Scientist: The target is the AP2-like integrase N-terminal domain-containing protein from Phytohabitans.

Target sequence: MARLAKLVEQANLISHEPIPGTPGVLVQVQLHHDRDRGWWEVTARETRGDRRKTQQRYQSEQEAQEVLGRVYALYEGQGRWEVQNYRER

Starting nanobody, numbered sequentially: QVQLVETGGGLVQPGGSLRLSCTASGFTFDTDWLTWYRQAPGKQRELVAVILGASGYTNYTDSVRGRFTISRDNTKNMVYLQMNSLKPEDTAVYYCNVVLTPSWGQGTQVTVSS

The two are predicted to dock like this:
């Protein structure tokens, strides 16, 4: 399916816990901006198991960025998680 | 509009246990990421626990790890926080939240005191 939205930001939330057989990315979060519709969309999904996702749209970039910051905070400094931020120019 | 209702708070002695419950009005949990936060008087709201998806991974702030357990039951539209070995510093108003849909309920007061 072709998306009209532009990828603005992506992050991989990576566990640093010594969990056998599970090093690497556990959660991916993306922010897209749909210029034609005027919304920002945050998508978060687990990259293991059944790859379930959750998704929400926001009317402003500020609102979406605040939500994204809360997602990062869930894992940053929570012992065994590290956020790796990506930003597309 | 998502409205969250937290229940189960109360007054307990140090070392006691409580189980908090939360459900949403007009919204059914499925793949949502669910959290518990707490706010003590004069402090900022802090993350306590998170549970991913319907059967997702859990994580905790260091001060409660090993004492608190977050869980969910989507068939009952509930998220729970089991709090064991409670300490006076756990005294706070506890809130549940849906990560991508920022909406705060009234919270439930937990007081740990002799």
């Amino acid at each position: 399916m072709a998306r009209l939205a532009k990828l603005v930001e992506q992050a991989n939330l990576i566990s640093h816990e010594p969990i056998p057989g599970t090093p690497g990315v556990l959660v991916q979060v993306q922010l897209h901006h749909d210029r034609d519709r005027g919304w920002w969309e945050v998508t978060a999904r687990e990259t293991r198991g059944d790859r379930r996702k959750t998704q929400q749209r926001y009317q402003s970039e500020q609102e979406a960025q605040e939500v994204l910051g809360r997602v990062y905070a869930l894992y940053e400094g929570q012992g065994r998680w590290e956020v790796q931020n990506y930003r597309e120019r | 509009q998502v409205q969250l209702v937290e229940t189960g708070g109360g007054l307990v002695q140090p070392g006691g246990s409580l189980r908090l419950s939360c459900t949403a009005s007009g919204f059914t949990f499925d793949t949502d990421w669910l959290t518990w936060y707490r706010q003590a008087p004069g402090k900022q709201r802090e993350l306590v626990a998170v549970i991913l998806g319907a059967s997702g991974y859990t994580n905790y702030t260091d001060s409660v790890r090993g004492r608190f357990t977050i869980s969910r039951d989507n068939t009952k539209n509930m998220v729970y926080l089991q709090m064991n070995s409670l300490k006076p510093e756990d005294t706070a108003v506890y809130y549940c939240n849906v990560v991508l849909t920022p909406s705060w309920g009234q919270g439930t007061q937990v007081t740990v005191s002799s």

Colleague: Every structure and binding outcome here comes from computation, not from measurement.

Scientist: Take W33→V/T35→M/N59→D. In CDR1, W33 rests against target V27, A44, T54 and Y75, while T35 and CDR2's N59 graze target L74. Is this a stronger binder?

Colleague: No, it's predicted to be far weaker, with no reliable pose. Valine may be too small to span the target's strands and helix as tryptophan does. The starting design remains our template.

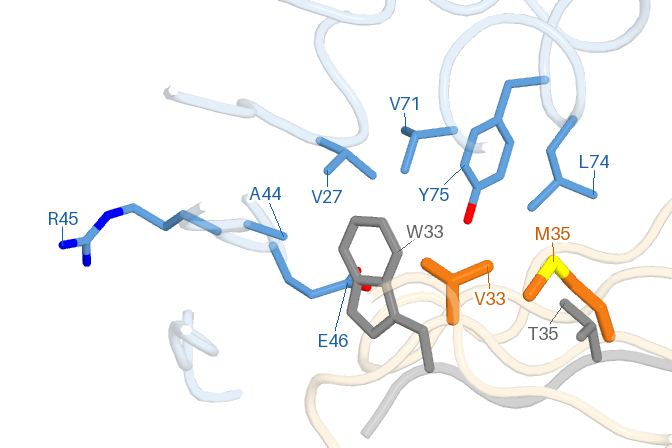
W33→V/T35→M near target V27, A44 and L74, with old side chains gray, new ones orange and target residues blue. Only one of the repeated predictions is pictured each time, with dashes for its possible hydrogen bonds; the text counts only contacts that most of the models share.

Scientist: In F29→S/Y57→G/T101→N, only CDR3's T101 has a steady contact, a hydrogen bond to target Q56. Does this weaken or strengthen the association?

Colleague: It strengthens it in the prediction, and becomes the template. N101 makes a backbone hydrogen bond with target R70, and binder D32 gains a hydrogen bond to target T54. Positions 29 and 57 stay uninvolved. The loops may sit better, but no single mutation can take the credit.

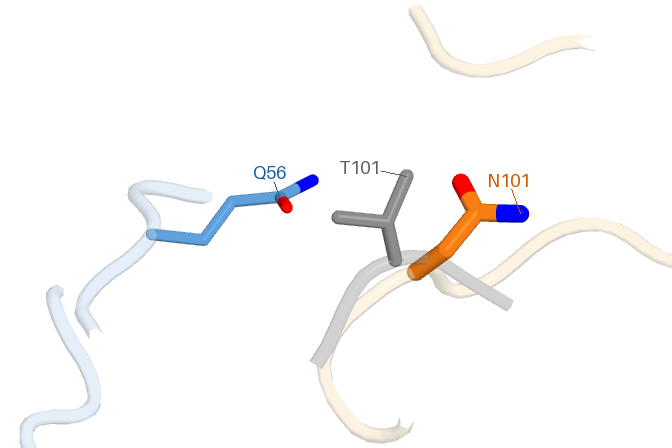
T101→N beside target Q56.

Scientist: Estimate whether W33→F/L52→F/N101→W improves, impairs or maintains binding. W33 covers target V27, A44, R45, T54 and L74, CDR2's L52 meets target E46 and Y75, and N101 bonds to target R70.

Colleague: It likely impairs predicted binding, so the template stays. Both phenylalanines reach target L74 and Y75, but W101 loses the hydrogen bond, and binder P102 and W104 leave target Y58 and R70. The bulky tryptophan may unseat CDR3.

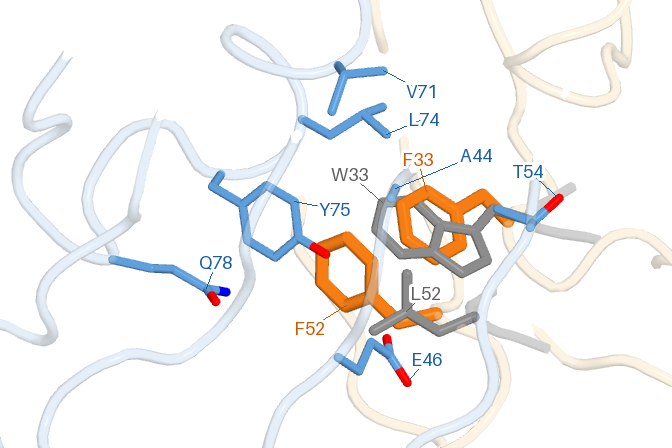
W33→F/L52→F near target A44, L74 and Y75.

Scientist: Now D30→E/T31→V/D32→G/L100→D. The CDR1 residues engage target R52, K53 and T54. CDR3's L100 nestles against target T54, Q55, Q56 and V67, with a backbone hydrogen bond to Y58. Does it bind more tightly?

Colleague: No, it's predicted to be much weaker and finds no convincing placement. Burying aspartate where leucine sits is probably costly, and D32's hydrogen-bonding side chain goes too.

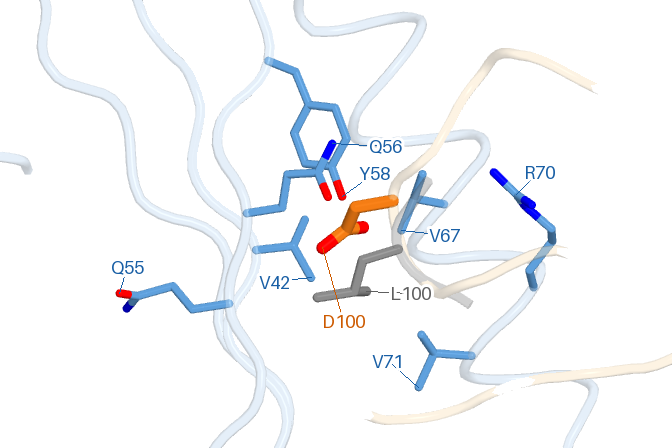
L100→D laid onto the template's pose, near target Q56, Y58 and V67.

Scientist: D30→Q/V99→W changes a salt bridge to target R52 and a CDR3 contact with target L74. Does it weaken or strengthen the association?

Colleague: It weakens it greatly in the model, leaving the pose uncertain. Glutamine lacks the charge for a salt bridge, and tryptophan may not fit against the helix.

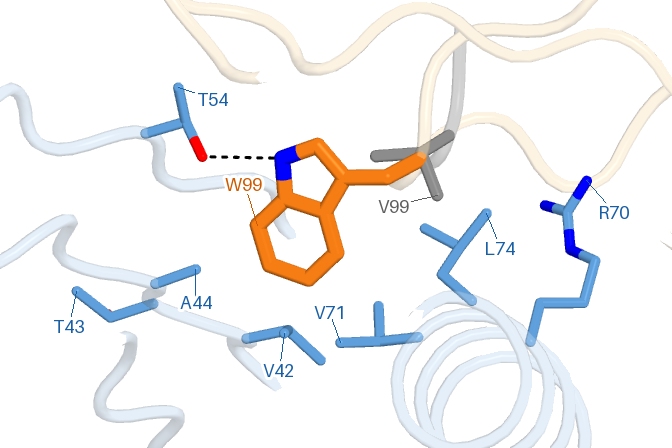
V99→W near target R70, V71 and L74.

Scientist: Estimate the effect of T31→S/T35→Q/N101→D/P102→A. These residues touch target R52 and K53, L74 lightly, R70, and Y58, respectively.

Colleague: It likely impairs binding severely, by the prediction. Yet S31, D101 and A102 keep those contacts. Q35 drifts off, and binder N59 and W104 lose their links to target Q78 and R70, which hardly explains so large a drop.

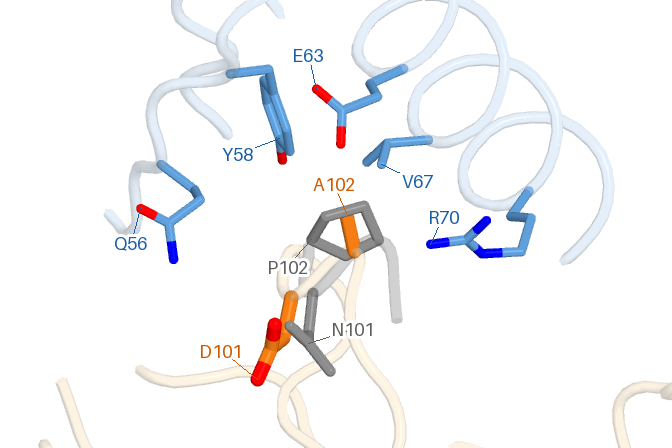
P102→A/N101→D near target Y58, E63 and R70.

Scientist: In CDR2, A54 brushes target E46, D50 and R52, and G57 has no steady partner. Is A54→V/G57→A a stronger binder?

Colleague: No, it's predicted to bind about as well, so we keep the template. V54 leans on target D50 and R52, while A57 stays free. That added contact with a polar loop seems worth little here.

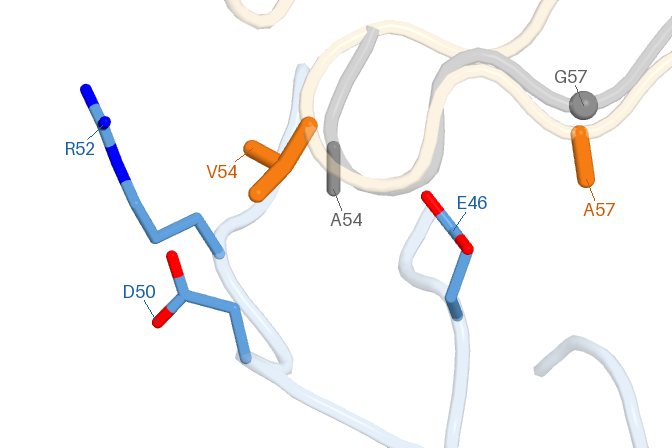
A54→V/G57→A near target E46, D50 and R52.

Scientist: Does V99→T/L100→M weaken or strengthen the association? V99 lies on target L74, and L100 between the target's strand and helix.

Colleague: It weakens it sharply in the model, with no dependable pose. Threonine brings a hydroxyl to a nonpolar contact, and flexible methionine may fit less snugly than branched leucine.

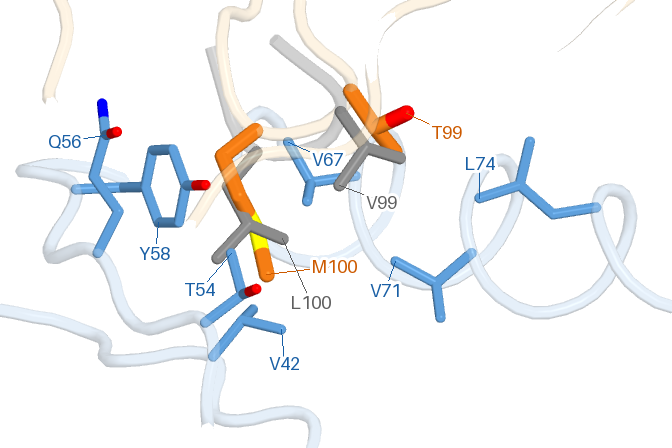
L100→M/V99→T near target Y58, V67 and L74.

Scientist: Estimate A54→Q/V98→I/L100→E. A54 skims the target loop around D50, V98 skims target R70, and L100 adjoins target V67.

Colleague: Predicted binding is badly impaired, and the placement is unresolved. I suspect the glutamate, another charge in leucine's niche.

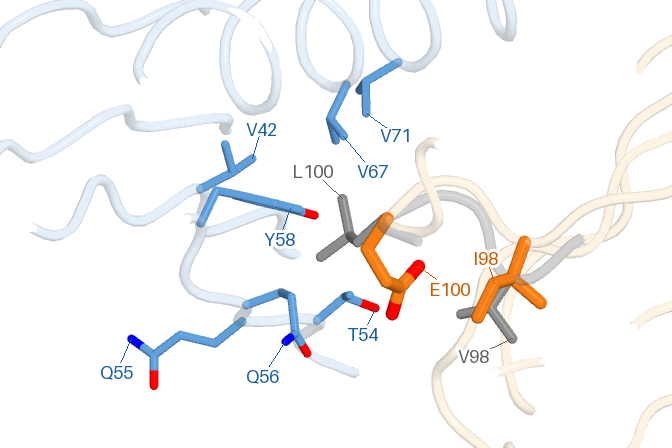
L100→E/V98→I near target Q56, V67 and V71.

Scientist: D30→N/L100→N puts neutral amides at the salt bridge to target R52 and the contact with target V67. Is that stronger?

Colleague: No, far weaker in the prediction, without a trustworthy pose. Asparagine approaches leucine's shape but is polar, and it cannot replace aspartate's charge. Either loss could matter.

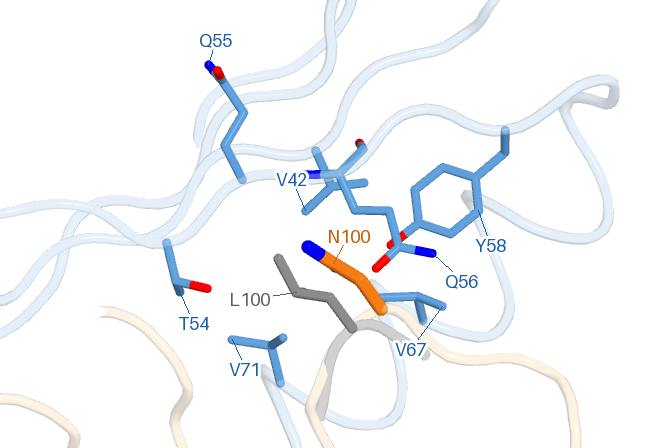
L100→N laid onto the template's pose, near target T54, Y58 and V67.

Scientist: What does N97→R/V99→S/L100→M do to the association? N97 grazes target R70, V99 meets target L74, and L100 lines the strand at target Q56.

Colleague: The model has it weakened drastically, with no settled arrangement. Arginine could repel target R70, and serine gives up nonpolar surface.

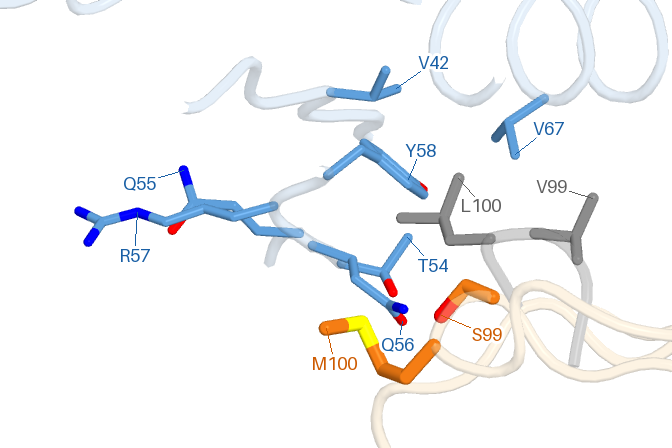
L100→M/V99→S laid onto the template's pose, near target Q56, Y58 and V67.

Scientist: Estimate N97→W/V98→K/L100→A. N97 and V98 sit at the fringe of target R70, and L100 reaches from target T54 to V67.

Colleague: It likely impairs binding heavily, and no credible complex is predicted. Alanine would leave leucine's space mostly empty, while lysine adds positive charge near the target's arginine.

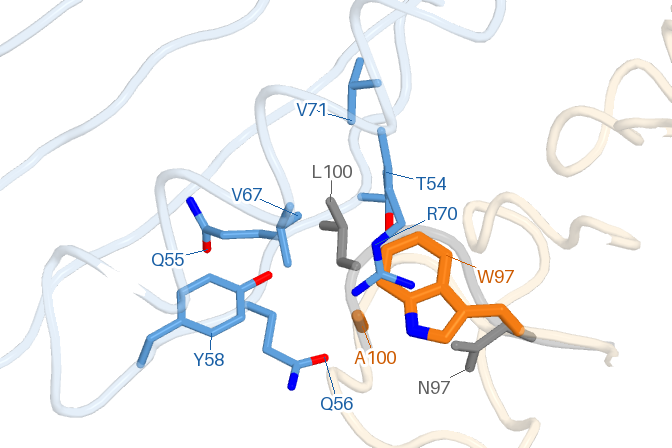
L100→A/N97→W laid onto the template's pose, near target V67, R70 and V71.

Scientist: D32 bonds to target T54, N101 bonds to target R70, and P102 rests on target Y58. Is D32→T/N101→Y/P102→D a stronger binder?

Colleague: No, it's predicted to be much weaker, and its position is unclear. D102 would bring negative charge near target E63, though the other mutations may also disturb their loops.

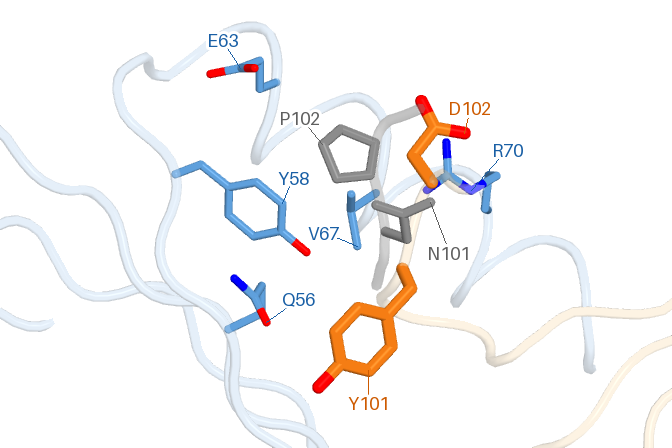
P102→D/N101→Y near target Y58, E63 and R70.

Scientist: Does A54→E/S55→R/N101→E/P102→V weaken or strengthen the association? A54 brushes target E46, S55 hydrogen-bonds to it, and N101 and P102 meet target R70 and Y58.

Colleague: It weakens it greatly in the prediction. R55 forms a salt bridge with target D50, and E101 and V102 keep their positions' contacts. But positions 52, 54 and 55 all lose target E46, and binder D30's salt bridge breaks. The new ion pair apparently cannot compensate.

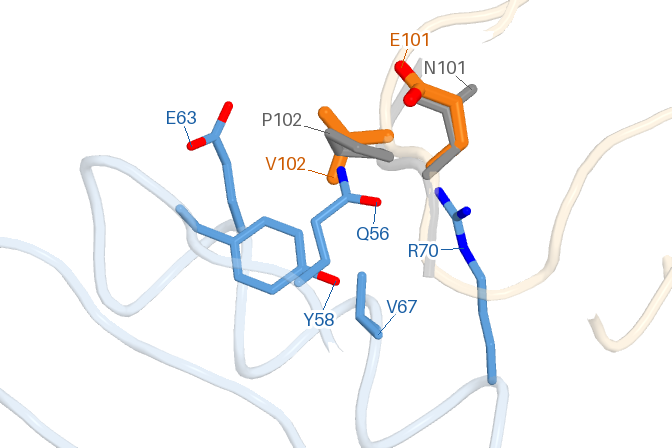
P102→V/N101→E near target Y58, E63 and R70.

Scientist: Estimate W33→F/A54→V. W33 spans target V27, A44, R45, T54 and L74, and A54 is only lightly in contact around target E46.

Colleague: It likely improves predicted binding, and becomes the template. F33 keeps most of that patch and reaches target E46, with which V54 and binder G53 make backbone hydrogen bonds. The smaller ring may let CDR2 settle closer. Neither mutation came with a gain in its earlier combination, so context seems to matter.

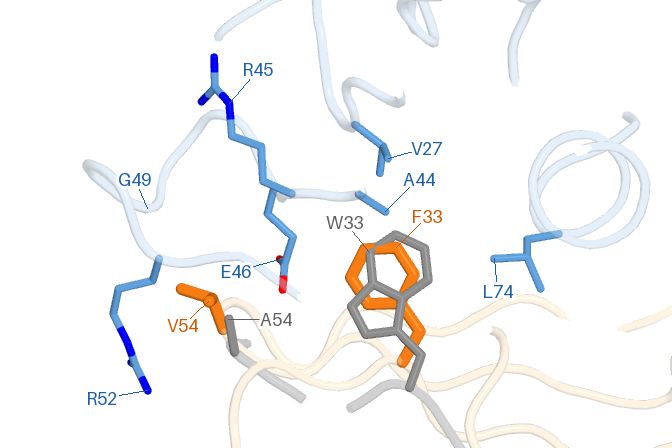
W33→F/A54→V near target V27, A44, E46 and L74.

Scientist: Next is F33→N/V50→M/N59→Y/V99→I. All of these residues touch target L74, with N59 hydrogen-bonding to its backbone and also meeting target Y75 and Q78. Is it stronger?

Colleague: No, it's predicted to be far weaker, with no reliable pose. Losing the aromatic ring while enlarging the other side chains probably spoils the fit around that leucine.

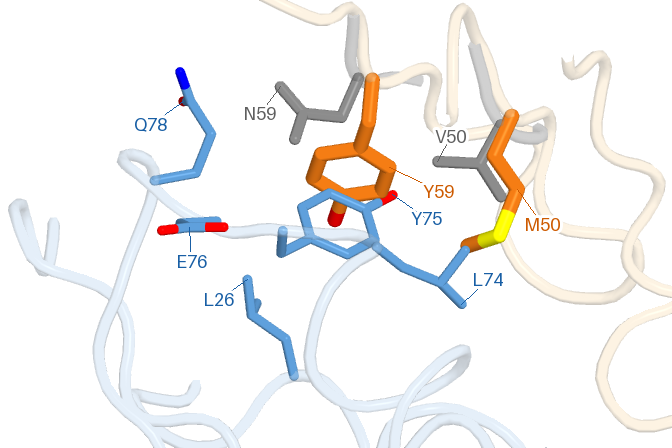
N59→Y/V50→M laid onto the template's pose, near target L74, Y75 and Q78.

Scientist: Does T28→N/G53→P/G57→F/P102→L weaken or strengthen the association? T28 is free, G53 bonds to target E46, G57 grazes target Y75, and P102 touches target Y58 and E63.

Colleague: It strengthens it in the model, giving a new template. L102 extends along the target helix to E66 and V67 and makes a backbone hydrogen bond with R70. F57 finds target I19, N28 stays free, and P53 loses glycine's hydrogen bond. The wider nonpolar coverage plausibly outweighs that loss.

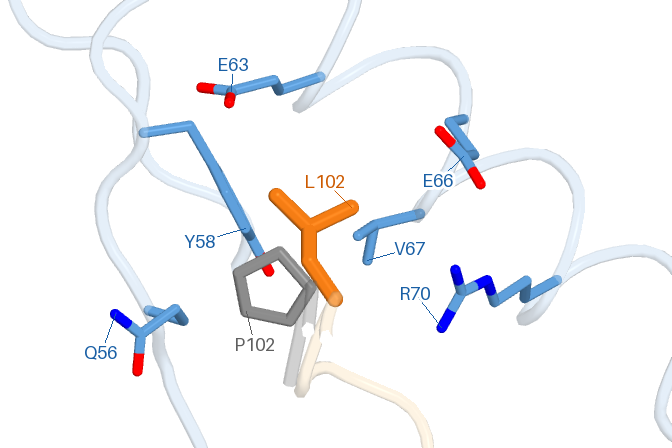
P102→L near target Y58, E63, E66, V67 and R70.

Scientist: Estimate N59→L/L100→F. N59 bonds to the backbone of target L74, and L100 sits among target V42, T54, Q55, Q56 and V67.

Colleague: It likely impairs predicted binding severely. F100 adds target T43 and A44, and L59 reaches target L26, but position 59's hydrogen bond disappears. That loss or crowding by the ring could be responsible, so touching more residues need not mean fitting better.

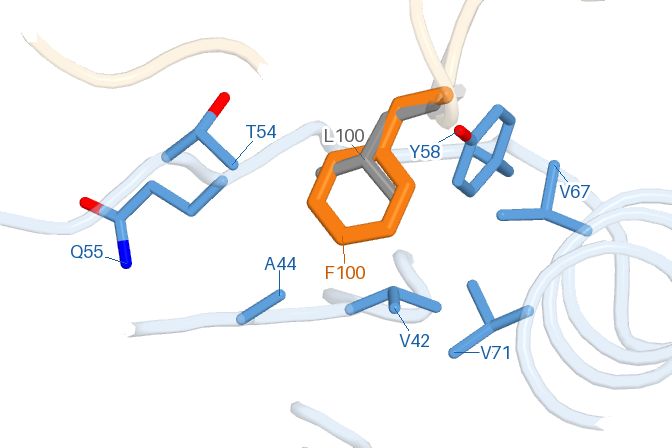
L100→F near target V42, A44, T54 and V67.

Scientist: S55 bonds to target E46 and touches R48, T58 grazes target Y75, and L102 lies along the target helix. Is S55→G/T58→I/L102→S a stronger binder?

Colleague: No, it's predicted to be much weaker. G55 and I58 have no steady partners, and S102 retains only target E63, now with a hydrogen bond. Losing both serine's hold on target E46 and leucine's broad contact probably loosens CDR2 and CDR3 together.

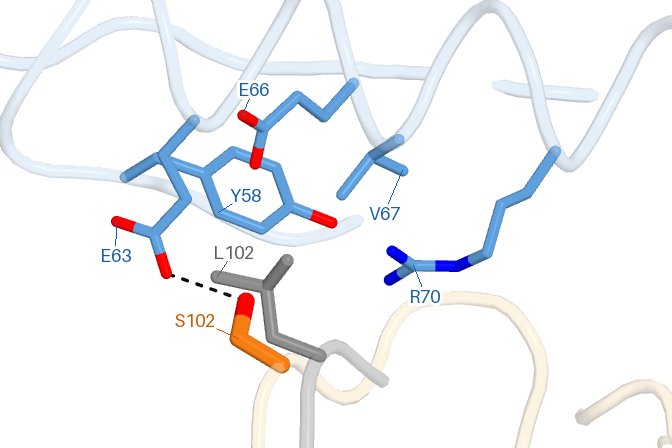
L102→S near target Y58, E63, V67 and R70.

Scientist: Which candidate comes out best overall?

Colleague: The current template, carrying T28→N/F29→S/W33→F/G53→P/A54→V/Y57→F/T101→N/P102→L relative to the start. It has a confidently modelled interface and is predicted to bind far better than the starting nanobody.

Final sequence: QVQLVETGGGLVQPGGSLRLSCTASGFNSDTDFLTWYRQAPGKQRELVAVILPVSGFTNYTDSVRGRFTISRDNTKNMVYLQMNSLKPEDTAVYYCNVVLNLSWGQGTQVTVSS

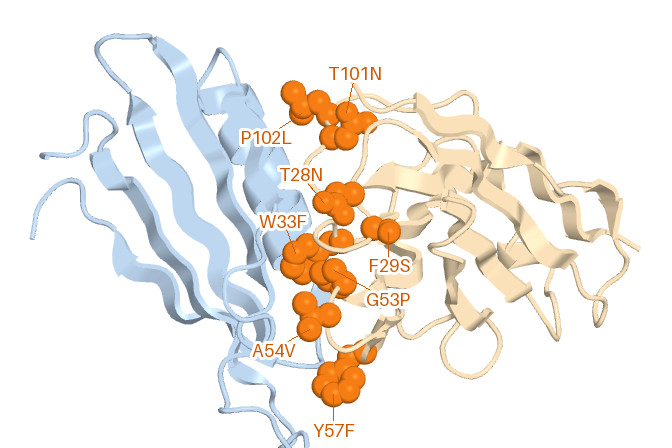
The final complex, with the target pale blue, the binder pale orange and side chains that differ from the start as orange spheres.

Scientist: So what does this target want from a binder?

Colleague: The predictions favor close nonpolar contact across its strands and helix. That means an aromatic at binder position 33 over target V27, A44 and L74, valine at 99 against the helix, and leucine at 100 between strand and helix. The best design also has leucine at 102 along target E63 to R70, valine at 54 by target E46, and phenylalanine at 57 on target I19.

Small polar binder residues supply the hydrogen bonds: D32 to target T54, S55 to target E46, N59 to the backbone of target L74, and N101 through a backbone bond with target R70.

The predictions argue against a small residue at 33, bulky aromatics at 101, and trading S55's hydrogen bonds for a salt bridge. Above all, they favor leaving V99 and L100 alone, since every candidate changing either fares far worse. Mutations always come in groups here, so each preference for a single position remains an inference.